The target was a LAGLIDADG homing endonuclease from Bdelloidea.

Target sequence: MVLKLSNGKSISSKNEILSISDGLSFGFCRTYCSRSVTITSKPNKLVALKEPNFPQDAYPPVKRIYHLSGKQWQELIKLIDAERFQSLDDRIGCPNCADGGAEWIEIKWRDRSKRVTFENGALIKGFEGLVVQLRNIRNKYTENL

Starting minibinder sequence: GTMILTVIDRGTIVEVEVPSDLSDDDIVAQAVELLKDYVTIEPDELAAILREQLRRVRAASGQ

Here is the predicted structure of the unmutated complex.
């Protein structure tokens, strides 16, 4: 897909990241078992989410919306080579083994997405900085949710 | 400080944190701007819901 710069105000390409999500979930859990954040630049927002693994009237999903700076966005996207991330296996290690939970990172581009699920607390080779930064952000914004 | 304002949209609880030391009009305006892209509620209706919630929060806290 060709980069569109014809109007001088469009900074869009096929490799432009539209959103980055990071989550942690536990399979053996009865309530708010999943916690995640979704980060965008247009607009510069972070949405923190907690939800059960399946719909439950007693535990409706909860979202909280924060501003996240363009500088923080740029720091994150510097850690993401689109081609290398898309080449990762969808599952790394043994997520949910021994009831230990699973983390995931999902990146969306204009017409494709990639979600990588991995062991809670583990790192992804070649993406260690991304994993640590996203984990820290998720913990910060979901700890009081 | 800050305060949390809350709406329910299609079965999801949607919250925003806004500065609490502003006028009621400014608090509602900021909350609407934060929420408008994440809820299906029209902005005028959203503002009315948030203004009533803010009135109740202030009455309960003595603010």
């Amino acid at each position: 897909m060709v980069l569109k710069l014809s109007n001088g105000k469009s900074i869009s390409s096929k490799n432009e990241i539209l959103s980055i999500s990071d989550g942690l979930s536990f399979g053996f859990c009865r309530t708010y078992c999943s916690r995640s954040v979704t980060i965008t630049s247009k607009p510069n927002k972070l949405v923190a989410l907690k939800e059960p693994n399946f719909p439950q009237d007693a535990y409706p999903p909860v979202k909280r919306i924060y501003h996240l700076s363009g500088k923080q966005w740029q720091e994150l996207i510097k850690l993401i080579d689109a081609e290398r991330f898309q080449s990762l296996d969808d599952r790394i290690g043994c997520p949910n083994c021994a009831d230990g939970g699973a983390e995931w990172i999902e990146i969306k581009w204009r017409d494709r997405s990639k979600r990588v699920t991995f062991e809670n607390g583990a790192l992804i080779k070649g993406f260690e900085g991304l994993v640590v930064q996203l984990r820290n952000i998720r913990n910060k914004y979901t700890e009081n949710l | 400080g800050t305060m949390i304002l809350t709406v329910i949209d299609r079965g999801t609880i949607v919250e925003v944190e806004v500065p609490s030391d502003l006028s009621d009009d400014d608090i509602v305006a900021q909350a609407v701007e934060l929420l408008k892209d994440y809820v299906t509620i029209e902005p005028d209706e959203l503002a009315a819901i948030l203004r009533e919630q803010l009135r109740r929060v202030r009455a309960a806290s003595g603010q």

None of these binders was made or assayed; all structures and binding effects are predictions.

## Candidate 1: E15F

Binder E15, in the second strand, formed backbone hydrogen bonds with target K63 and I65, while its side chain lay against R64 in a salt bridge. Phenylalanine here ranked far worse than the parent, the starting design. No reliable binding pose emerged. Exchanging a charge pair for a bulky ring may have cost more than this interface could absorb.

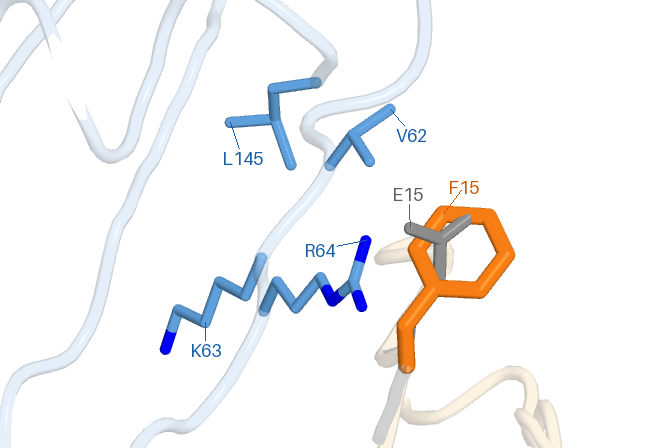
E15F near target V62, K63, R64 and L145, with the old side chain in gray, the new one in orange and target residues in blue. Here and below, any dashes link polar atoms that lie close in one sampled model; a bond that most other predictions lack is treated as absent in the text.

## Candidate 2: G11L and I13D

Binder G11, in a loop, grazed target P60 and P61. In the second strand, I13 rested on target P60 and V62 and paired its backbone with P61 and K63. The double mutation was predicted to weaken binding greatly, and the binder could not be placed with confidence. A charged aspartate probably suited the nonpolar proline and valine surface poorly, although neither mutation was examined alone.

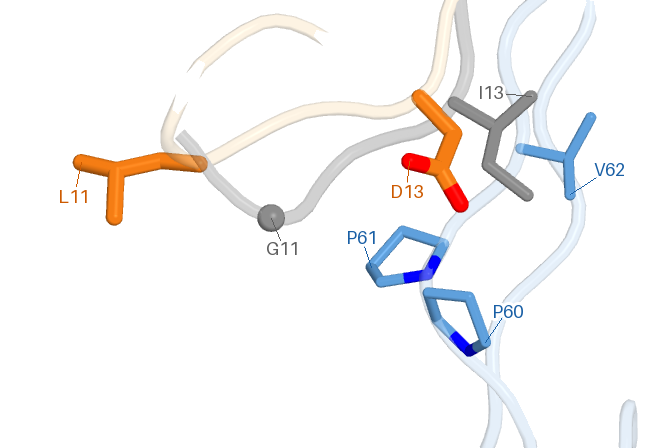
I13D and G11L, overlaid on the parent's pose, with target P60, P61 and V62.

## Candidate 3: Y38W

Y38, in the binder's first helix, contacted target K45, V47 and I65. With tryptophan, the modelled interaction became much weaker. W38 touched the same residues, so the contacts did not explain the loss; the larger ring may have fitted the site less well.

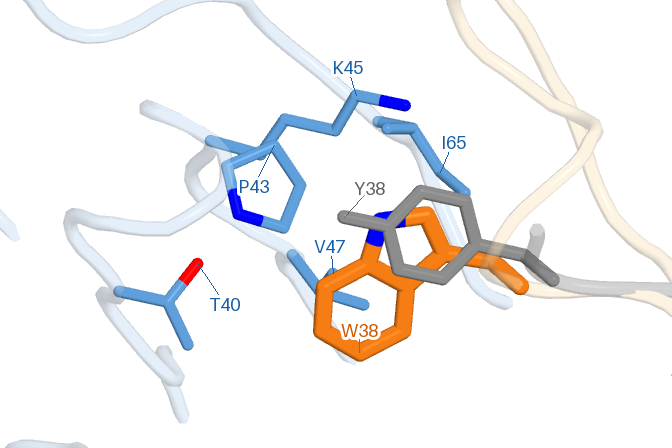
Y38W with target T40, P43, K45, V47 and I65.

## Candidate 4: E15Y

Tyrosine replaced binder E15, the salt-bridge partner of target R64 and backbone partner of K63 and I65. The candidate was expected to be a far weaker binder, and its pose was uncertain. As with phenylalanine, a neutral ring apparently could not stand in for glutamate in this parent, even with an added hydroxyl.

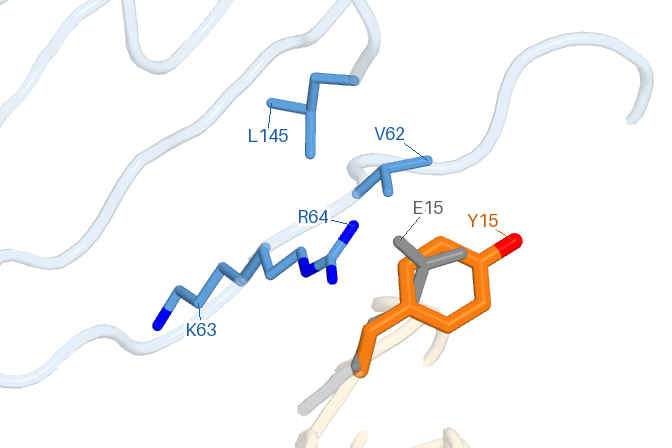
E15Y with target V62, K63, R64 and L145.

## Candidate 5: E15P

Binder E15, which met target R64 through its side chain and K63 and I65 through its backbone, was changed to proline. This was predicted to be severely damaging, and no dependable pose was obtained. Proline lacks both the charge and the amide hydrogen needed for strand pairing, so it probably disrupted backbone and side-chain interactions alike.

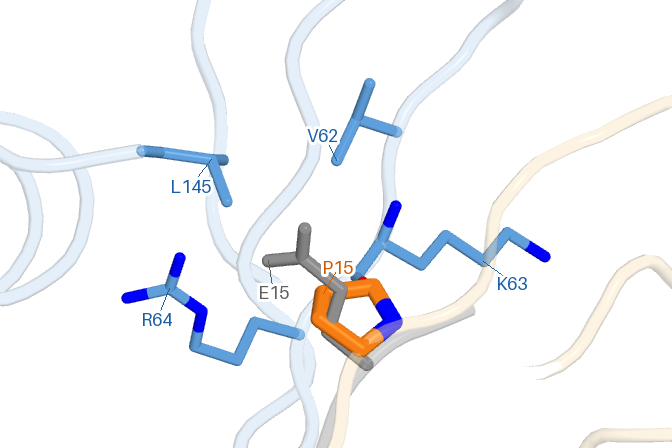
E15P, overlaid on the parent's pose, with target V62, K63, R64 and L145.

## Candidate 6: Y38E

Glutamate replaced binder Y38, which lay against target K45, V47 and I65. The candidate ranked far better and became the parent.

E38 kept those contacts and added salt bridges to target K45 and K63, plus a backbone hydrogen bond to K63. Elsewhere, binder E17 paired its backbone with target I65 and binder L34 reached the same residue, while binder T12 lost contact with K63. The gain probably came from charge complementarity: the carboxylate engaged the neighbouring lysines while the side chain still met the nonpolar patch.

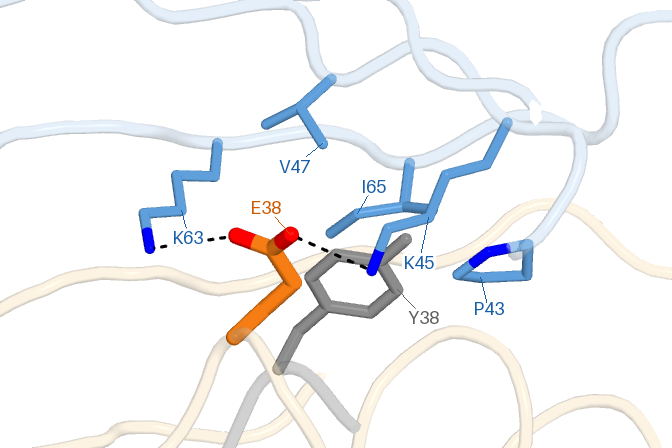
Y38E with target P43, K45, V47, K63 and I65.

## Candidate 7: E17V

Binder E17, in the second strand, touched target Y66 and shared a backbone hydrogen bond with I65. Valine was predicted to strengthen binding, and the mutation was carried forward with Y38E.

V17 retained both interactions and also lay against target R64, although binder V16 loosened from I65 and E38 lost its backbone hydrogen bond to K63. Valine favors strand conformations, so it may have steadied this end of the pairing while offering a nonpolar surface to Y66 and the stem of R64.

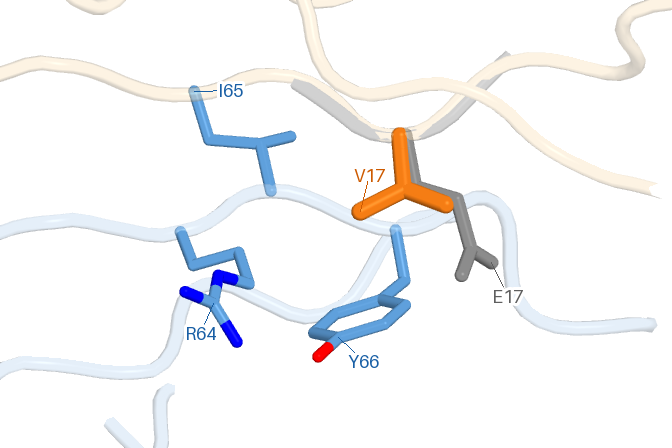
E17V with target R64, I65 and Y66.

## Candidate 8: V16E

Binder V16, a second-strand residue in only marginal contact with target I65, was changed to glutamate. The modelled interaction got weaker, and the parent was kept. E16 pressed against I65, as did binder L35, while E38 lost that contact and binder L34 reached target P43 and H67. A charge beside the nonpolar I65 was probably unfavorable and may have shifted the helix.

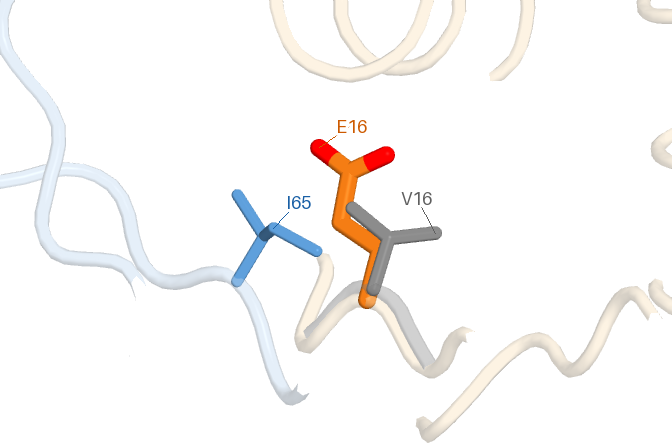
V16E with target I65.

## Candidate 9: E38Y

This mutation restored tyrosine in place of binder E38, which contacted target K45 and I65 and formed salt bridges with K45 and K63. It was predicted to weaken binding sharply. Y38 covered K45, V47 and I65 but could not pair with the lysines by charge. A new salt bridge from binder D37 to K45 and renewed contact between binder T12 and K63 did not compensate, supporting the inference that an acid was particularly well placed at position 38.

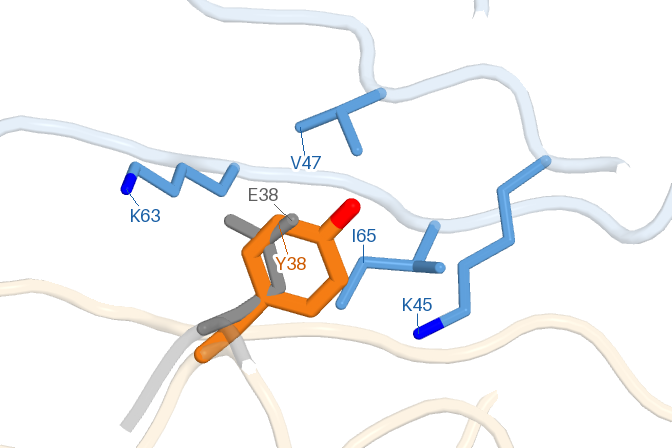
E38Y with target K45, V47, K63 and I65.

## Candidate 10: E15W

Binder E15 still formed its salt bridge with target R64 and its backbone bonds with K63 and I65. The tryptophan candidate ranked worse than the parent.

W15 preserved the backbone pairing and spread across target V62, R64 and L145. Binder V14 gained contact with K63 and I65, and binder V16 with I65. The extra packing apparently did not offset the loss of glutamate. A defined pose survived, unlike with the earlier aromatic residues, but the parent had also changed in the meantime.

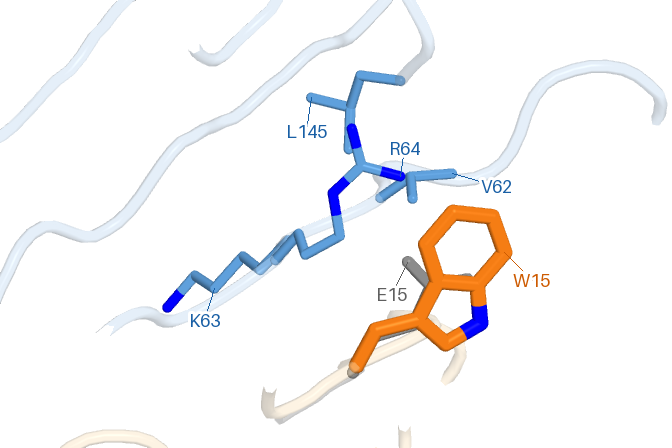
E15W with target V62, K63, R64 and L145.

## Candidate 11: I4L and R10N

I4, in the binder's first strand, brushed target R64, and binder R10 sat in a loop without persistent target contact. Together the mutations were predicted to be tolerated, with no clear gain, and were not retained. L4 met R64 more fully, N10 stayed clear of the target, and binder E38 regained its backbone hydrogen bond to K63. Binder E15 and V17 already contacted R64, so further packing there may have added little.

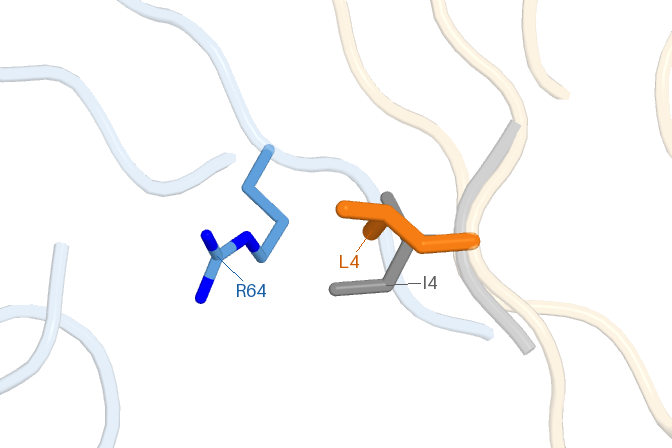
I4L with target R64.

## Candidate 12: I4L and S20A

Leucine again replaced binder I4, at the fringe of target R64, this time with alanine replacing S20, a binder loop residue outside the interface. The ranking was essentially unchanged, and the parent stayed. L4 again leaned on R64, while A20 made no lasting target contact. Closer packing from position 4 had thus brought no evident benefit in either combination.

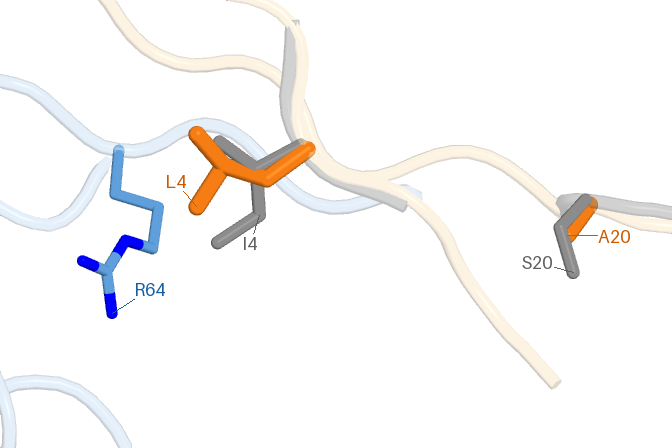
I4L and S20A with target R64.

## Candidate 13: E15Q and E38Y

These mutations replaced binder E15, salt-bridged to target R64, and binder E38, salt-bridged to K45 and K63. The candidate was expected to be a weaker binder than the parent.

Q15 kept the backbone pairing, lay against R64 and hydrogen-bonded to it. Y38 contacted target K45, V47 and I65, and binder D37 formed a salt bridge with K45. E38Y alone had caused a larger predicted loss, so it could account for this one. Glutamine may therefore have been an adequate partner for R64, although it was never examined alone.

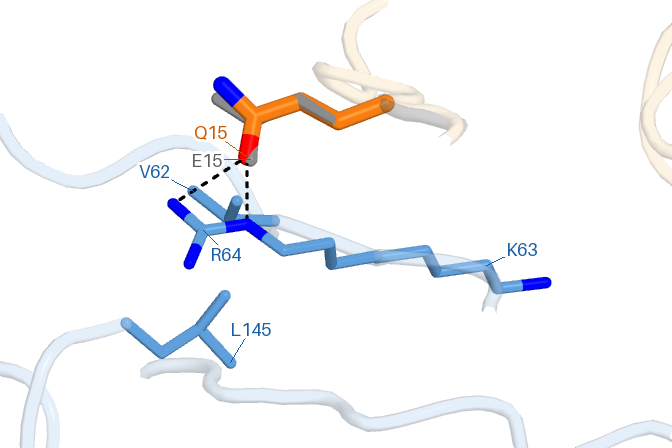
E15Q with target V62, K63, R64 and L145.

## Candidate 14: I27A and L35A

Two residues of the binder's first helix were shortened to alanine: I27, which had no sustained target contact, and L35, which skimmed target I65. The pair was predicted to be advantageous, and this candidate became the parent.

A27 remained off the interface and A35 still only skimmed I65, while binder T12 regained contact with target K63. These contacts did little to explain the gain. Smaller side chains might have let the helix settle differently against the strands, but neither mutation could be credited individually.

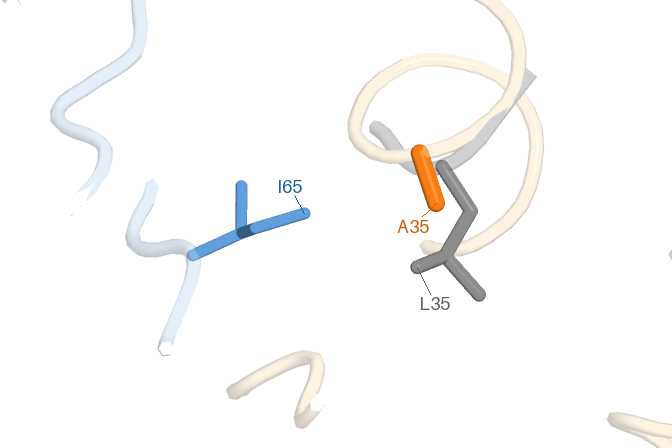
L35A with target I65.

## Candidate 15: L34I

Binder L34, in the first helix, rested against target K45 and made a backbone hydrogen bond to it. Isoleucine left the modelled interaction about as strong as before and was not adopted. I34 kept both interactions and extended to target I65 and Y66, and binder V17 also met I65. The added packing may have been balanced by isoleucine's lower preference for helices.

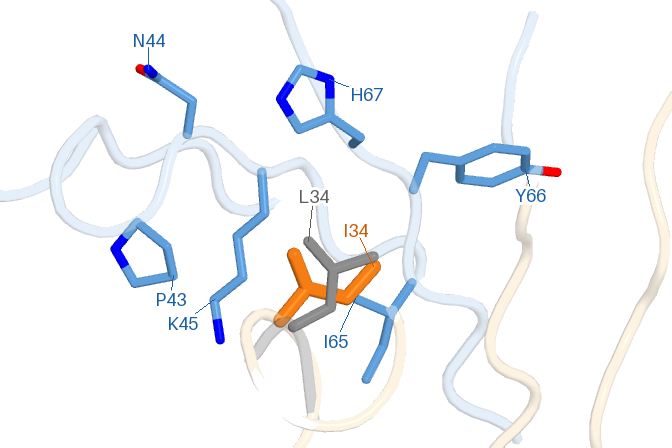
L34I with target P43, N44, K45, I65, Y66 and H67.

## Candidate 16: V14Y and E15W

Aromatic residues replaced binder V14, in light contact with target K63 and I65, and binder E15, the salt-bridge partner of R64. The candidate ranked about level with the parent, which was retained.

Y14 lay along K63, and W15 covered target V62, R64 and L145 with its backbone pairing intact. Binder V17 and L34 gained contact with I65, while E38 lost target V47. E15W alone had ranked worse, so Y14 may have compensated, but the parent's newly acquired alanines could also have contributed.

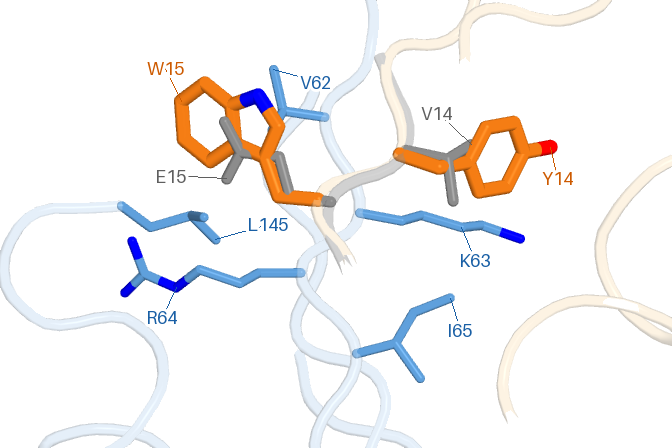
E15W and V14Y with target V62, K63, R64, I65 and L145.

## Final design

Candidate 14 was the best overall, carrying E17V, I27A, L35A and Y38E. It ranked far better than the starting design, and its interface was predicted with confidence.

Final sequence: GTMILTVIDRGTIVEVVVPSDLSDDDAVAQAVELAKDEVTIEPDELAAILREQLRRVRAASGQ

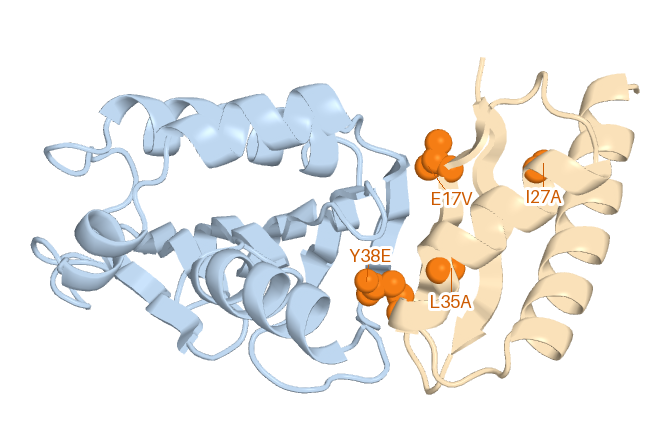
The final complex, with the target in pale blue, the binder in pale orange and side chains that differ from the start as orange spheres.

## What the predictions favored

The predictions favored a binder strand paired with the target's backbone at P61, K63 and I65, through binder positions 13, 15 and 17. Nonpolar side chains suited its ends, with I13 against target P60 and V62, and V17 against R64 and Y66. Binder T12 added contact with P61 and K63. At position 15, glutamate facing R64 was the best-supported choice, although glutamine and tryptophan also preserved the pairing in later parents.

On the helix, the clearest preference was for glutamate at position 38, joining target K45 and K63 while touching V47 and I65. Leucine or isoleucine served at position 34 beside K45, and alanines at 27 and 35 were favored as a pair.

The predictions argued against aromatic residues at binder position 38, proline or a lone aromatic substitution at 15, and acidic residues facing nonpolar surface at 16 and probably 13. Additional contacts alone did not reliably improve predicted binding; intact strand pairing and well-placed charge appeared to matter more.